Mutational analysis of a minibinder modelled against a polyketide cyclase

The target is a polyketide cyclase from Flavobacteriales, or possibly one domain of it.

Target sequence: MSTQDTPFSEAQMRIRKPASEVFEALVNPEITKNFWFTKGSDRLTVGKEVIWEWEMYNITTKVVAQKIIANKHIQFNWYGGDNFTKVDFDLKELSDNTTFLTAKHYELGVTGSDLIEAIKDSTGAFHIVLIGLKSYLEYGINLRLIEDKFPKEIMDHS

Starting binder sequence: GFASDEDKADYIYRRVRRLVRRYFSPRASLRRLELEYRDGDVYAGFAVRYGSLNIVIKVNLDREDAEEALRRIERLLRRFRRR

Computed backbone of the complex, before any changes:
């Protein structure tokens, strides 16, 4: 559990909504699907296996929350087969009733240059997630950021 | 054609293993999952783990041609390599 001794990616963003709304957006797949995955099997609940799906890519993943403190903290394991990485969302309510949201992704399971690349990639990816969340919660807009990060025209030529 | 869904899944798995080694690392984790029956179709699943990437790539064995699926998977693996 020590992030000081374990390399991690970090993304952060002020969301101009109460922590209760930000928290609900992260745990309720009917909300989260508007900025992150496109389908979720269930609410994020401690100990429950939840499947997230990016339908446009035919990709799924399994996540299992390990700790949830309402409106304050979510820690989940993000599985790729039998092994997993860890993600923490921390929500700090600010004095103006807005939320400072931090995402950390750690125990990435690689070392050396592969670790550097994994941290770079994860930092960028989680900032995309936080920006999408901000856009959806504050403006009701799904920016389609995941899709637009990798447009078919560019990727088909690589 | 393939003689069975298992044969098709195994063929795709062997090809995906080479793509993962080529575009990620020989140390990447790859597993073929048990076939999944959902909404009348059969799905193969390939669990890929490398660095921050933790995904299961799905193939609808009833609706996707194997080579089309492999081209799609190669593009996906390259996409996550942009790194």
């Amino acid at each position: 559990m020590s992030t000081q001794d374990t390399p991690f990616s970090e993304a952060q963003m002020r969301i101009r909504k109460p922590a209760s709304e930000v928290f609900e957006a992260l745990v309720n797949p009917e909300i989260t699907k508007n900025f992150w995955f496109t389908k979720g099997s269930d609410r994020l609940t401690v100990g429950k296996e939840v499947i997230w799906e990016w339908e446009m890519y035919n990709i799924t993943t399994k996540v299992v929350a390990q700790k949830i403190i309402a409106n304050k903290h979510i820690q989940f394991n993000w599985y790729g087969g039998d092994n997993f990485t860890k993600v923490d969302f921390d929500l700090k309510e600010l004095s103006d009733n807005t939320t400072f949201l931090t995402a950390k992704h750690y125990e990435l399971g690689v070392t050396g240059s592969d670790l550097i690349e994994a941290i770079k990639d994860s930092t960028g990816a989680f900032h995309i997630v936080l920006i999408g969340l901000k856009s959806y919660l504050e403006y009701g807009i799904n920016l389609r950021l995941i899709e637009d990060k990798f447009p078919k025209e560019i990727m088909d030529h690589s | 054609g393939f003689a069975s869904d298992e044969d098709k899944a195994d063929y795709i798995y062997r090809r995906v293993r080479r793509l993962v080694r080529r575009y990620f690392s020989p140390r990447a984790s790859l597993r073929r999952l048990e076939l999944e029956y959902r909404d009348g179709d059969v799905y193969a699943g390939f669990a890929v783990r490398y660095g921050s990437l933790n995904i299961v790539i799905k193939v609808n064995l009833d609706r996707e041609d194997a080579e089309e699926a492999l081209r799609r998977i190669e593009r996906l693996l390259r996409r996550f390599r942009r790194r």

All structures and outcomes here come from computational prediction, and none has been measured in an assay.

1. The binder mutation S29K has a negative predicted effect relative to the starting design. S29, on the first strand, has no stable contact with the target, and with lysine there the complex is no longer modelled with confidence. No lost contact accounts for this, and the starting design remains the current lead.

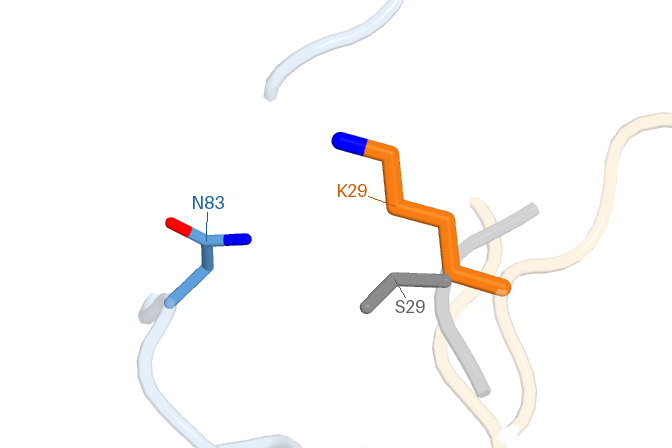
S29K near target N83, with the old side chain in gray, the new one in orange and the target's residues in blue. These views use one predicted model apiece and draw its polar contacts as dashes; the text goes by what most predictions agree on, which may be fewer bonds.

2. R72E is disfavored by the calculation. R72, in the binder's second helix, rests against target N58, whereas the glutamate variant has no reliable placement. Reversing the charge may be unhelpful on a helix that faces acidic target residues such as D156.

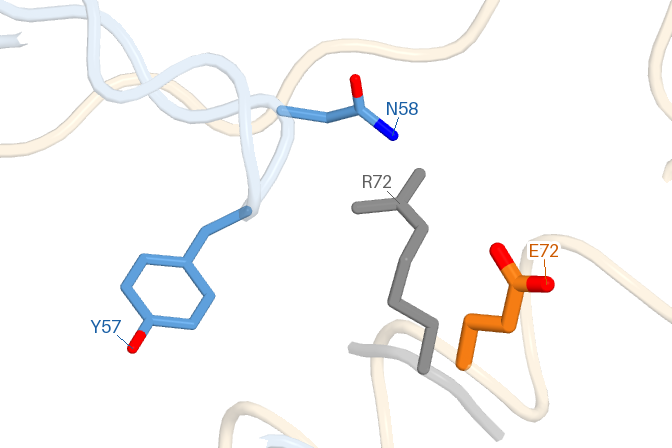
R72E beside target Y57 and N58.

3. R78I leaves the prediction essentially unchanged. The arginine, also in the second helix, only grazes target M155, and isoleucine makes no lasting contact. The position appears peripheral, and the mutation is not kept.

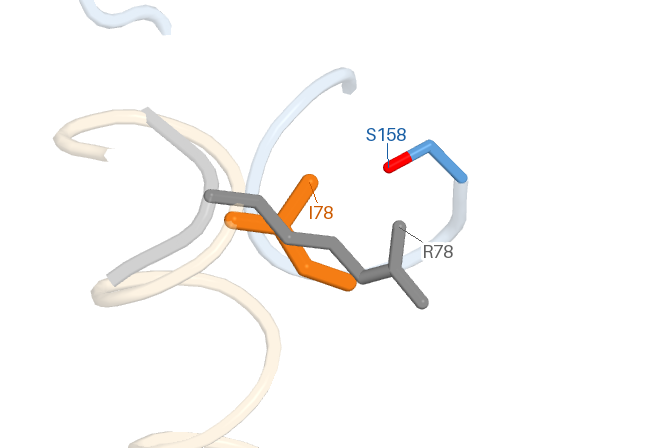
R78I with target S158.

4. For R79L, the predicted effect is positive. Arginine at this second-helix position lies against target Y57 and F150, while leucine lies against F150 and M155. These neighbors are largely nonpolar, so a leucine plausibly fits among them without the cost of shielding a charge from water. The variant becomes the current lead.

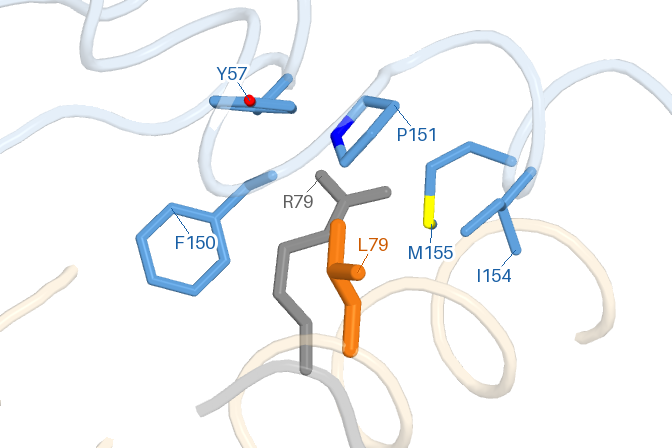
R79L among target Y57, F150, P151, I154 and M155.

5. The calculation strongly disfavors R49F+S52L+R75E. In the current lead, R49 on the third strand contacts target G80 and N83 and hydrogen-bonds to the backbone of L108. The loop residue S52 hydrogen-bonds to target D121 and touches S122, and R75 in the second helix leans on target M155. The variant cannot be placed confidently. Leucine cannot replace the serine's hydrogen bond, and glutamate brings negative charge near target D156, but the three mutations cannot be judged separately.

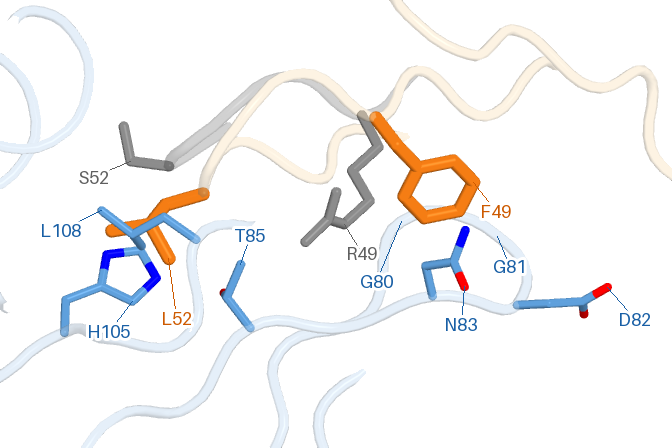
S52L and R49F, overlaid on the earlier design's pose, with target G80, D82, N83, T85 and L108.

6. A47T+R72Q+L79I has a large negative predicted effect. Binder A47, on the third strand, just reaches target G80 and G81, and R72 now only skims target Y57, N58 and M155. Of the three, L79 makes the firmest contacts, with target F150 and M155. Threonine might crowd the glycines, and isoleucine, which branches close to the backbone, suits a helix less well than leucine. The modelled complex is too uncertain to show whether either matters.

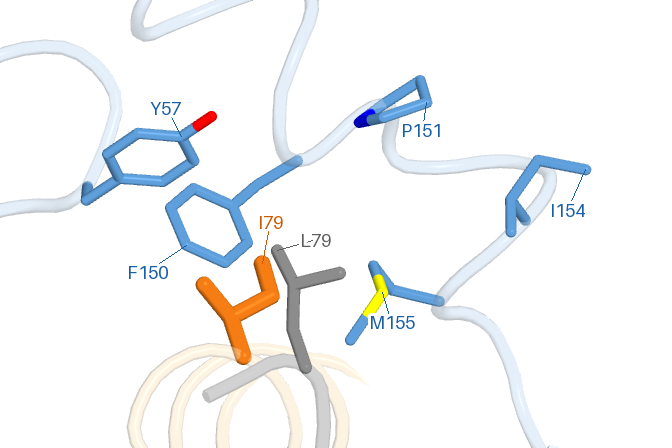
L79I among target Y57, F150, P151, I154 and M155.

7. With R27H, the predicted effect is neutral. Arginine in this binder loop forms a salt bridge with target D114, which histidine does not maintain. Elsewhere, binder R38 gains a salt bridge with target E53, while binder N54 loses its contact with target G80 and one hydrogen bond to the W78 backbone. The D114 bridge may be dispensable, or its loss may be offset. The current lead keeps R27.

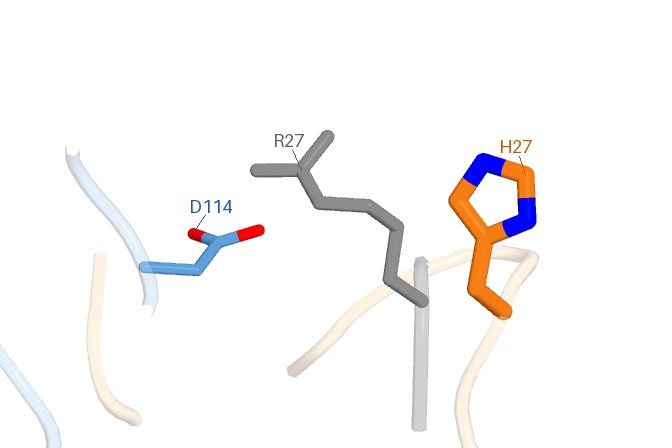
R27H beside target D114.

8. G51Q is heavily disfavored by the calculation. G51 sits in the loop between the binder's third and fourth strands, lightly brushing target T85, L108, V110 and A118. Glutamine leaves the binding arrangement unresolved. There may be no room for a side chain here, or the turn may need a backbone shape that glycine adopts most easily.

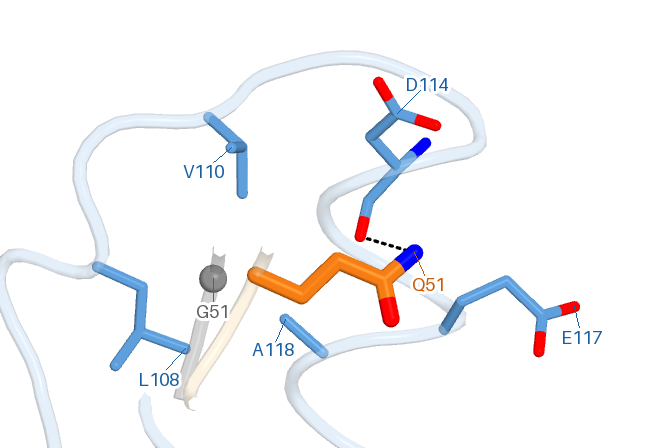
G51Q with target L108, V110, D114, E117 and A118.

9. The predicted effect of R72L is strongly negative. Arginine makes only marginal contact with target Y57, N58 and M155, yet the leucine variant yields no dependable complex. Such faint contacts do not explain so large a change. The swap that helps at binder position 79 evidently does not transfer two turns back along the helix.

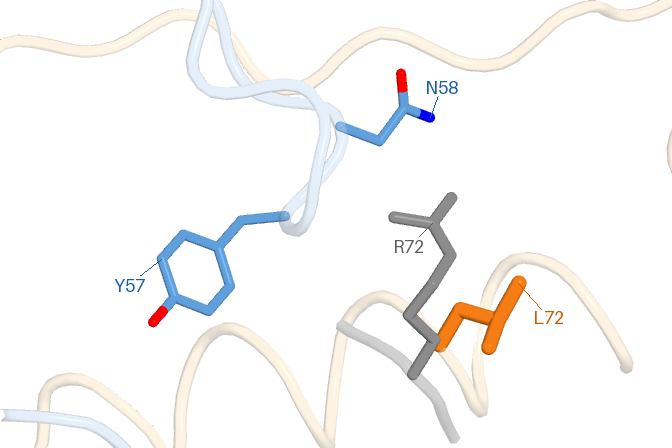
R72L beside target Y57 and N58.

10. N54E also has a large negative predicted effect. N54, on the binder's fourth strand, hydrogen-bonds through its backbone to target T61 and W78, makes further hydrogen bonds to T85 and the W78 backbone, and nestles against W78, Y79 and G80. With glutamate, no credible placement emerges. The longer, charged side chain cannot donate hydrogen bonds as an amide does, and probably fits this close polar network poorly.

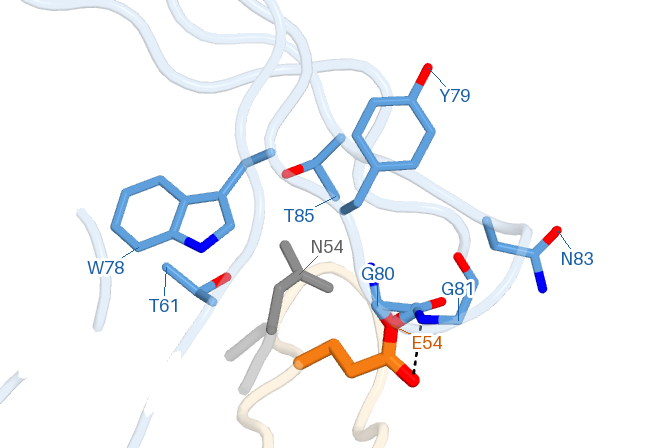
N54E among target T61, W78, Y79, G80 and T85.

11. L76A is disfavored by a wide margin. From the binder's second helix, L76 presses against target Y57, I59 and M155. The alanine variant loses its well-defined position on the target, presumably because a methyl group leaves much of this hydrophobic patch uncovered.

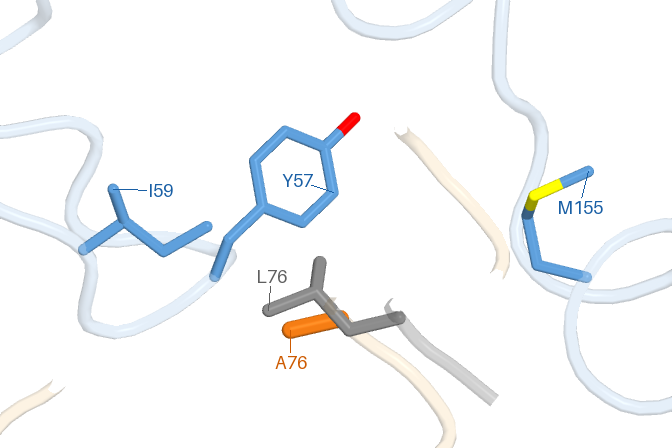
L76A facing target Y57, I59 and M155.

12. For R27M+R75H+F80Q, the predicted effect is sharply negative. The mutations replace the binder's salt-bridge partner for target D114, the arginine lying on target M155, and a second-helix phenylalanine that contacts target I59 and F150. The resulting complex is uncertain. Since step 7 tolerates losing the bridge, a polar glutamine in place of the aromatic ring is a reasonable suspect, although it is not tested alone.

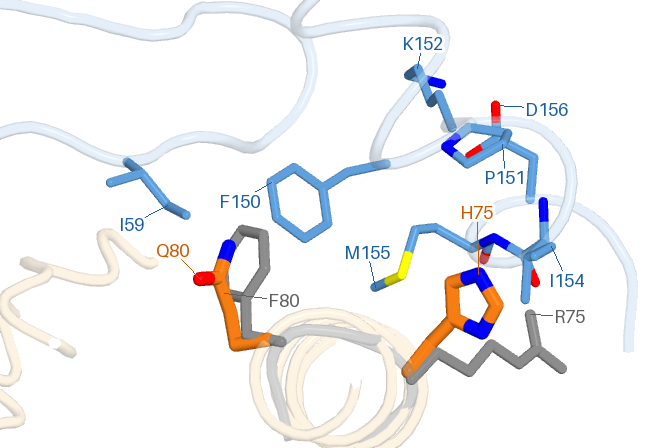
R75H and F80Q, superimposed on the earlier design's pose, with target I59, F150, P151, M155 and D156.

13. L76V has a negative predicted effect, though a smaller one than L76A. Again the leucine's contacts with target Y57, I59 and M155 give way to a complex modelled without confidence. The order of leucine, valine and alanine suggests that this patch rewards nonpolar bulk and reach.

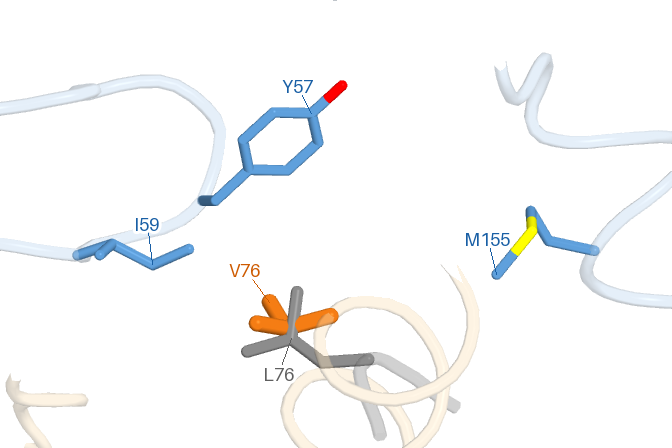
L76V facing target Y57, I59 and M155.

14. The calculation disfavors R82L. At the end of the binder's second helix, R82 rests on target D121 and forms a salt bridge with it, despite the nearby like charge of target K120. Leucine cannot pair with the aspartate, which may be why its variant has no settled placement.

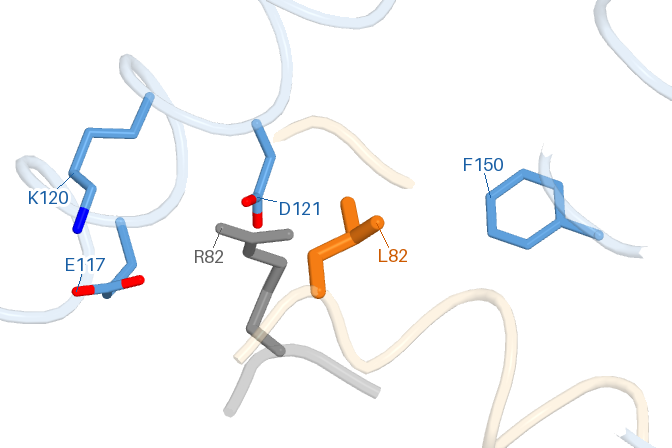
R82L with target E117, K120, D121 and F150.

15. R72W is neither favored nor disfavored by the calculation. Tryptophan settles against target N58, replacing the arginine's glancing contacts with Y57, N58 and M155. A positive charge is therefore not required here, and a large side chain able to donate a hydrogen bond may be what arginine and tryptophan both supply. The current lead is unchanged.

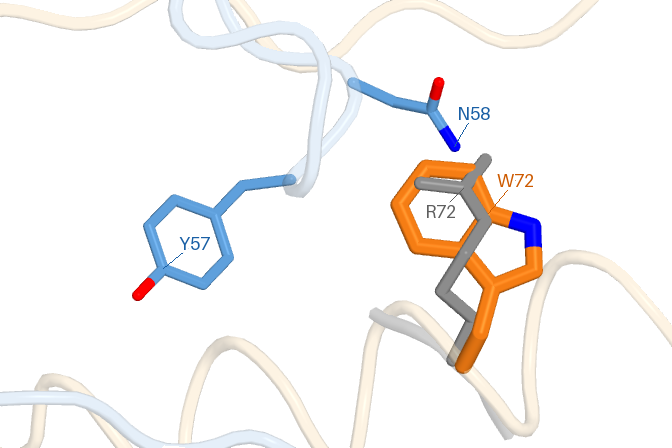
R72W beside target Y57 and N58.

16. R49M+I57Q+R75N has a strongly negative predicted effect. Methionine cannot reproduce the arginine's side-chain hydrogen bonding near target L108, and asparagine has less reach than R75 toward target M155. Binder I57, on the fourth strand, scarcely meets target N58, so a polar residue there might instead disturb the binder's own fold. With no trustworthy model of the complex, the cause stays open.

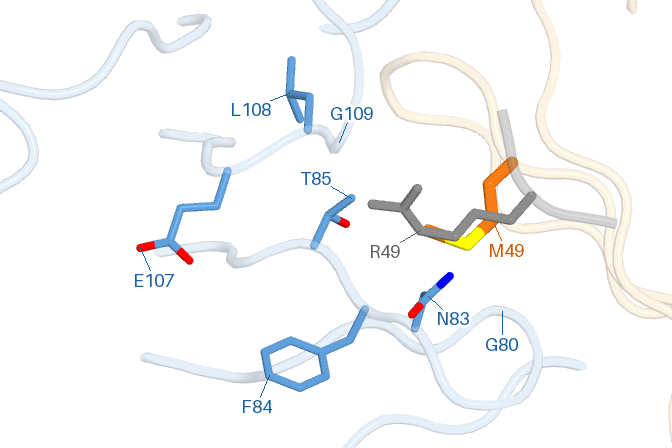
R49M with target G80, N83, F84, T85, L108 and G109.

17. R49F+I55V+R72Y has a strongly positive predicted effect. Binder F49 gives up the hydrogen bond to target L108 but spreads over G80, N83, F84 and T85. On the fourth strand, V55 keeps the isoleucine's contact with target I59. Y72 turns marginal contacts into a hydrogen bond to the backbone of target Y57 and packing against M155. Binder S52 also gains contact with target A118, and binder F80 with target Y57, while binder N54 loses its packing on target Y79 and G80 and one hydrogen bond to the W78 backbone. The two new rings plausibly cover the surface better, but no mutation can be credited alone. R49F also occurs in step 5, so its accompanying mutations clearly matter. All three are carried into the current lead.

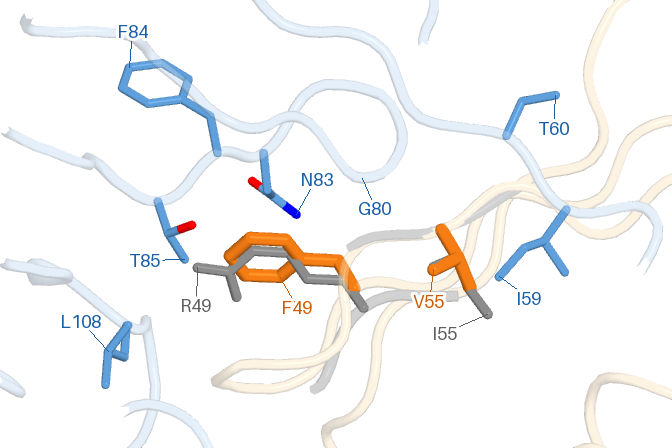
R49F and I55V with target I59, T60, G80, N83, F84 and T85.

18. S29K, applied to the current lead, is favored by the calculation. Lysine, like serine, only brushes target N83, although binder F49 gains a contact with target G109. The lysine's own contacts do not explain the gain. The same mutation is disfavored in step 1, so its effect depends on the surrounding sequence, and this time it is kept.

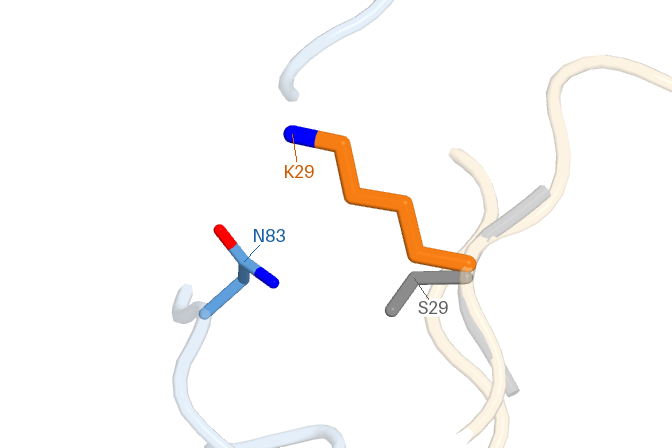
S29K near target N83.

The best design overall carries S29K+R49F+I55V+R72Y+R79L. It is strongly favored over the starting design, and its interface is predicted with confidence.

Final binder sequence: GFASDEDKADYIYRRVRRLVRRYFSPRAKLRRLELEYRDGDVYAGFAVFYGSLNVVIKVNLDREDAEEALRYIERLLRLFRRR

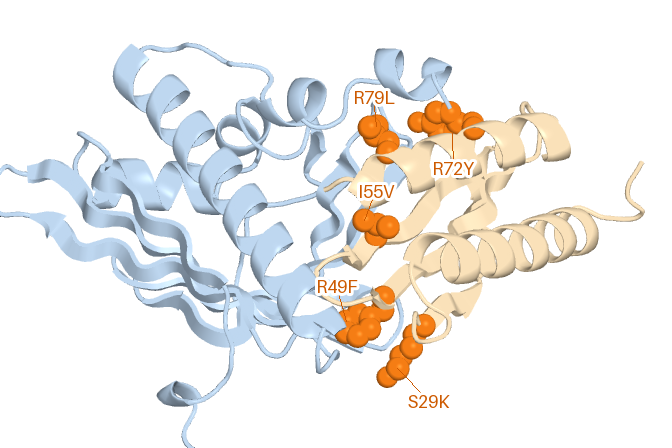
The final complex, with the target in pale blue, the binder in pale orange and the side chains that differ from the start as orange spheres.

The predictions favor a binder that pairs a strand with the target and covers the neighboring hydrophobic patch with a helix. Binder V56 and K58 make backbone hydrogen bonds with target T60 and N58, extended by an asparagine at 54 that engages target T61, W78 and T85. The patch formed by target Y57, I59, F150, P151 and M155 is best served by leucines at binder positions 76 and 79, alongside F80. Tyrosine at 72 and phenylalanine at 49 are favored in combination with valine at 55, and lysine at 29 helps only in the later background.

Around this core, the favored design meets the target's aspartates with polar partners: binder R31 with D82, R27 and Y50 with D114, and S52 and R83 with D121. In the final model R83 holds the salt bridge earlier made by R82. The calculation argues against smaller side chains at 76, glutamine in place of G51, glutamate at 54 or 72, and leucine at 72 or 82. Every combination that replaces R75 is also disfavored, though its own contribution is never isolated.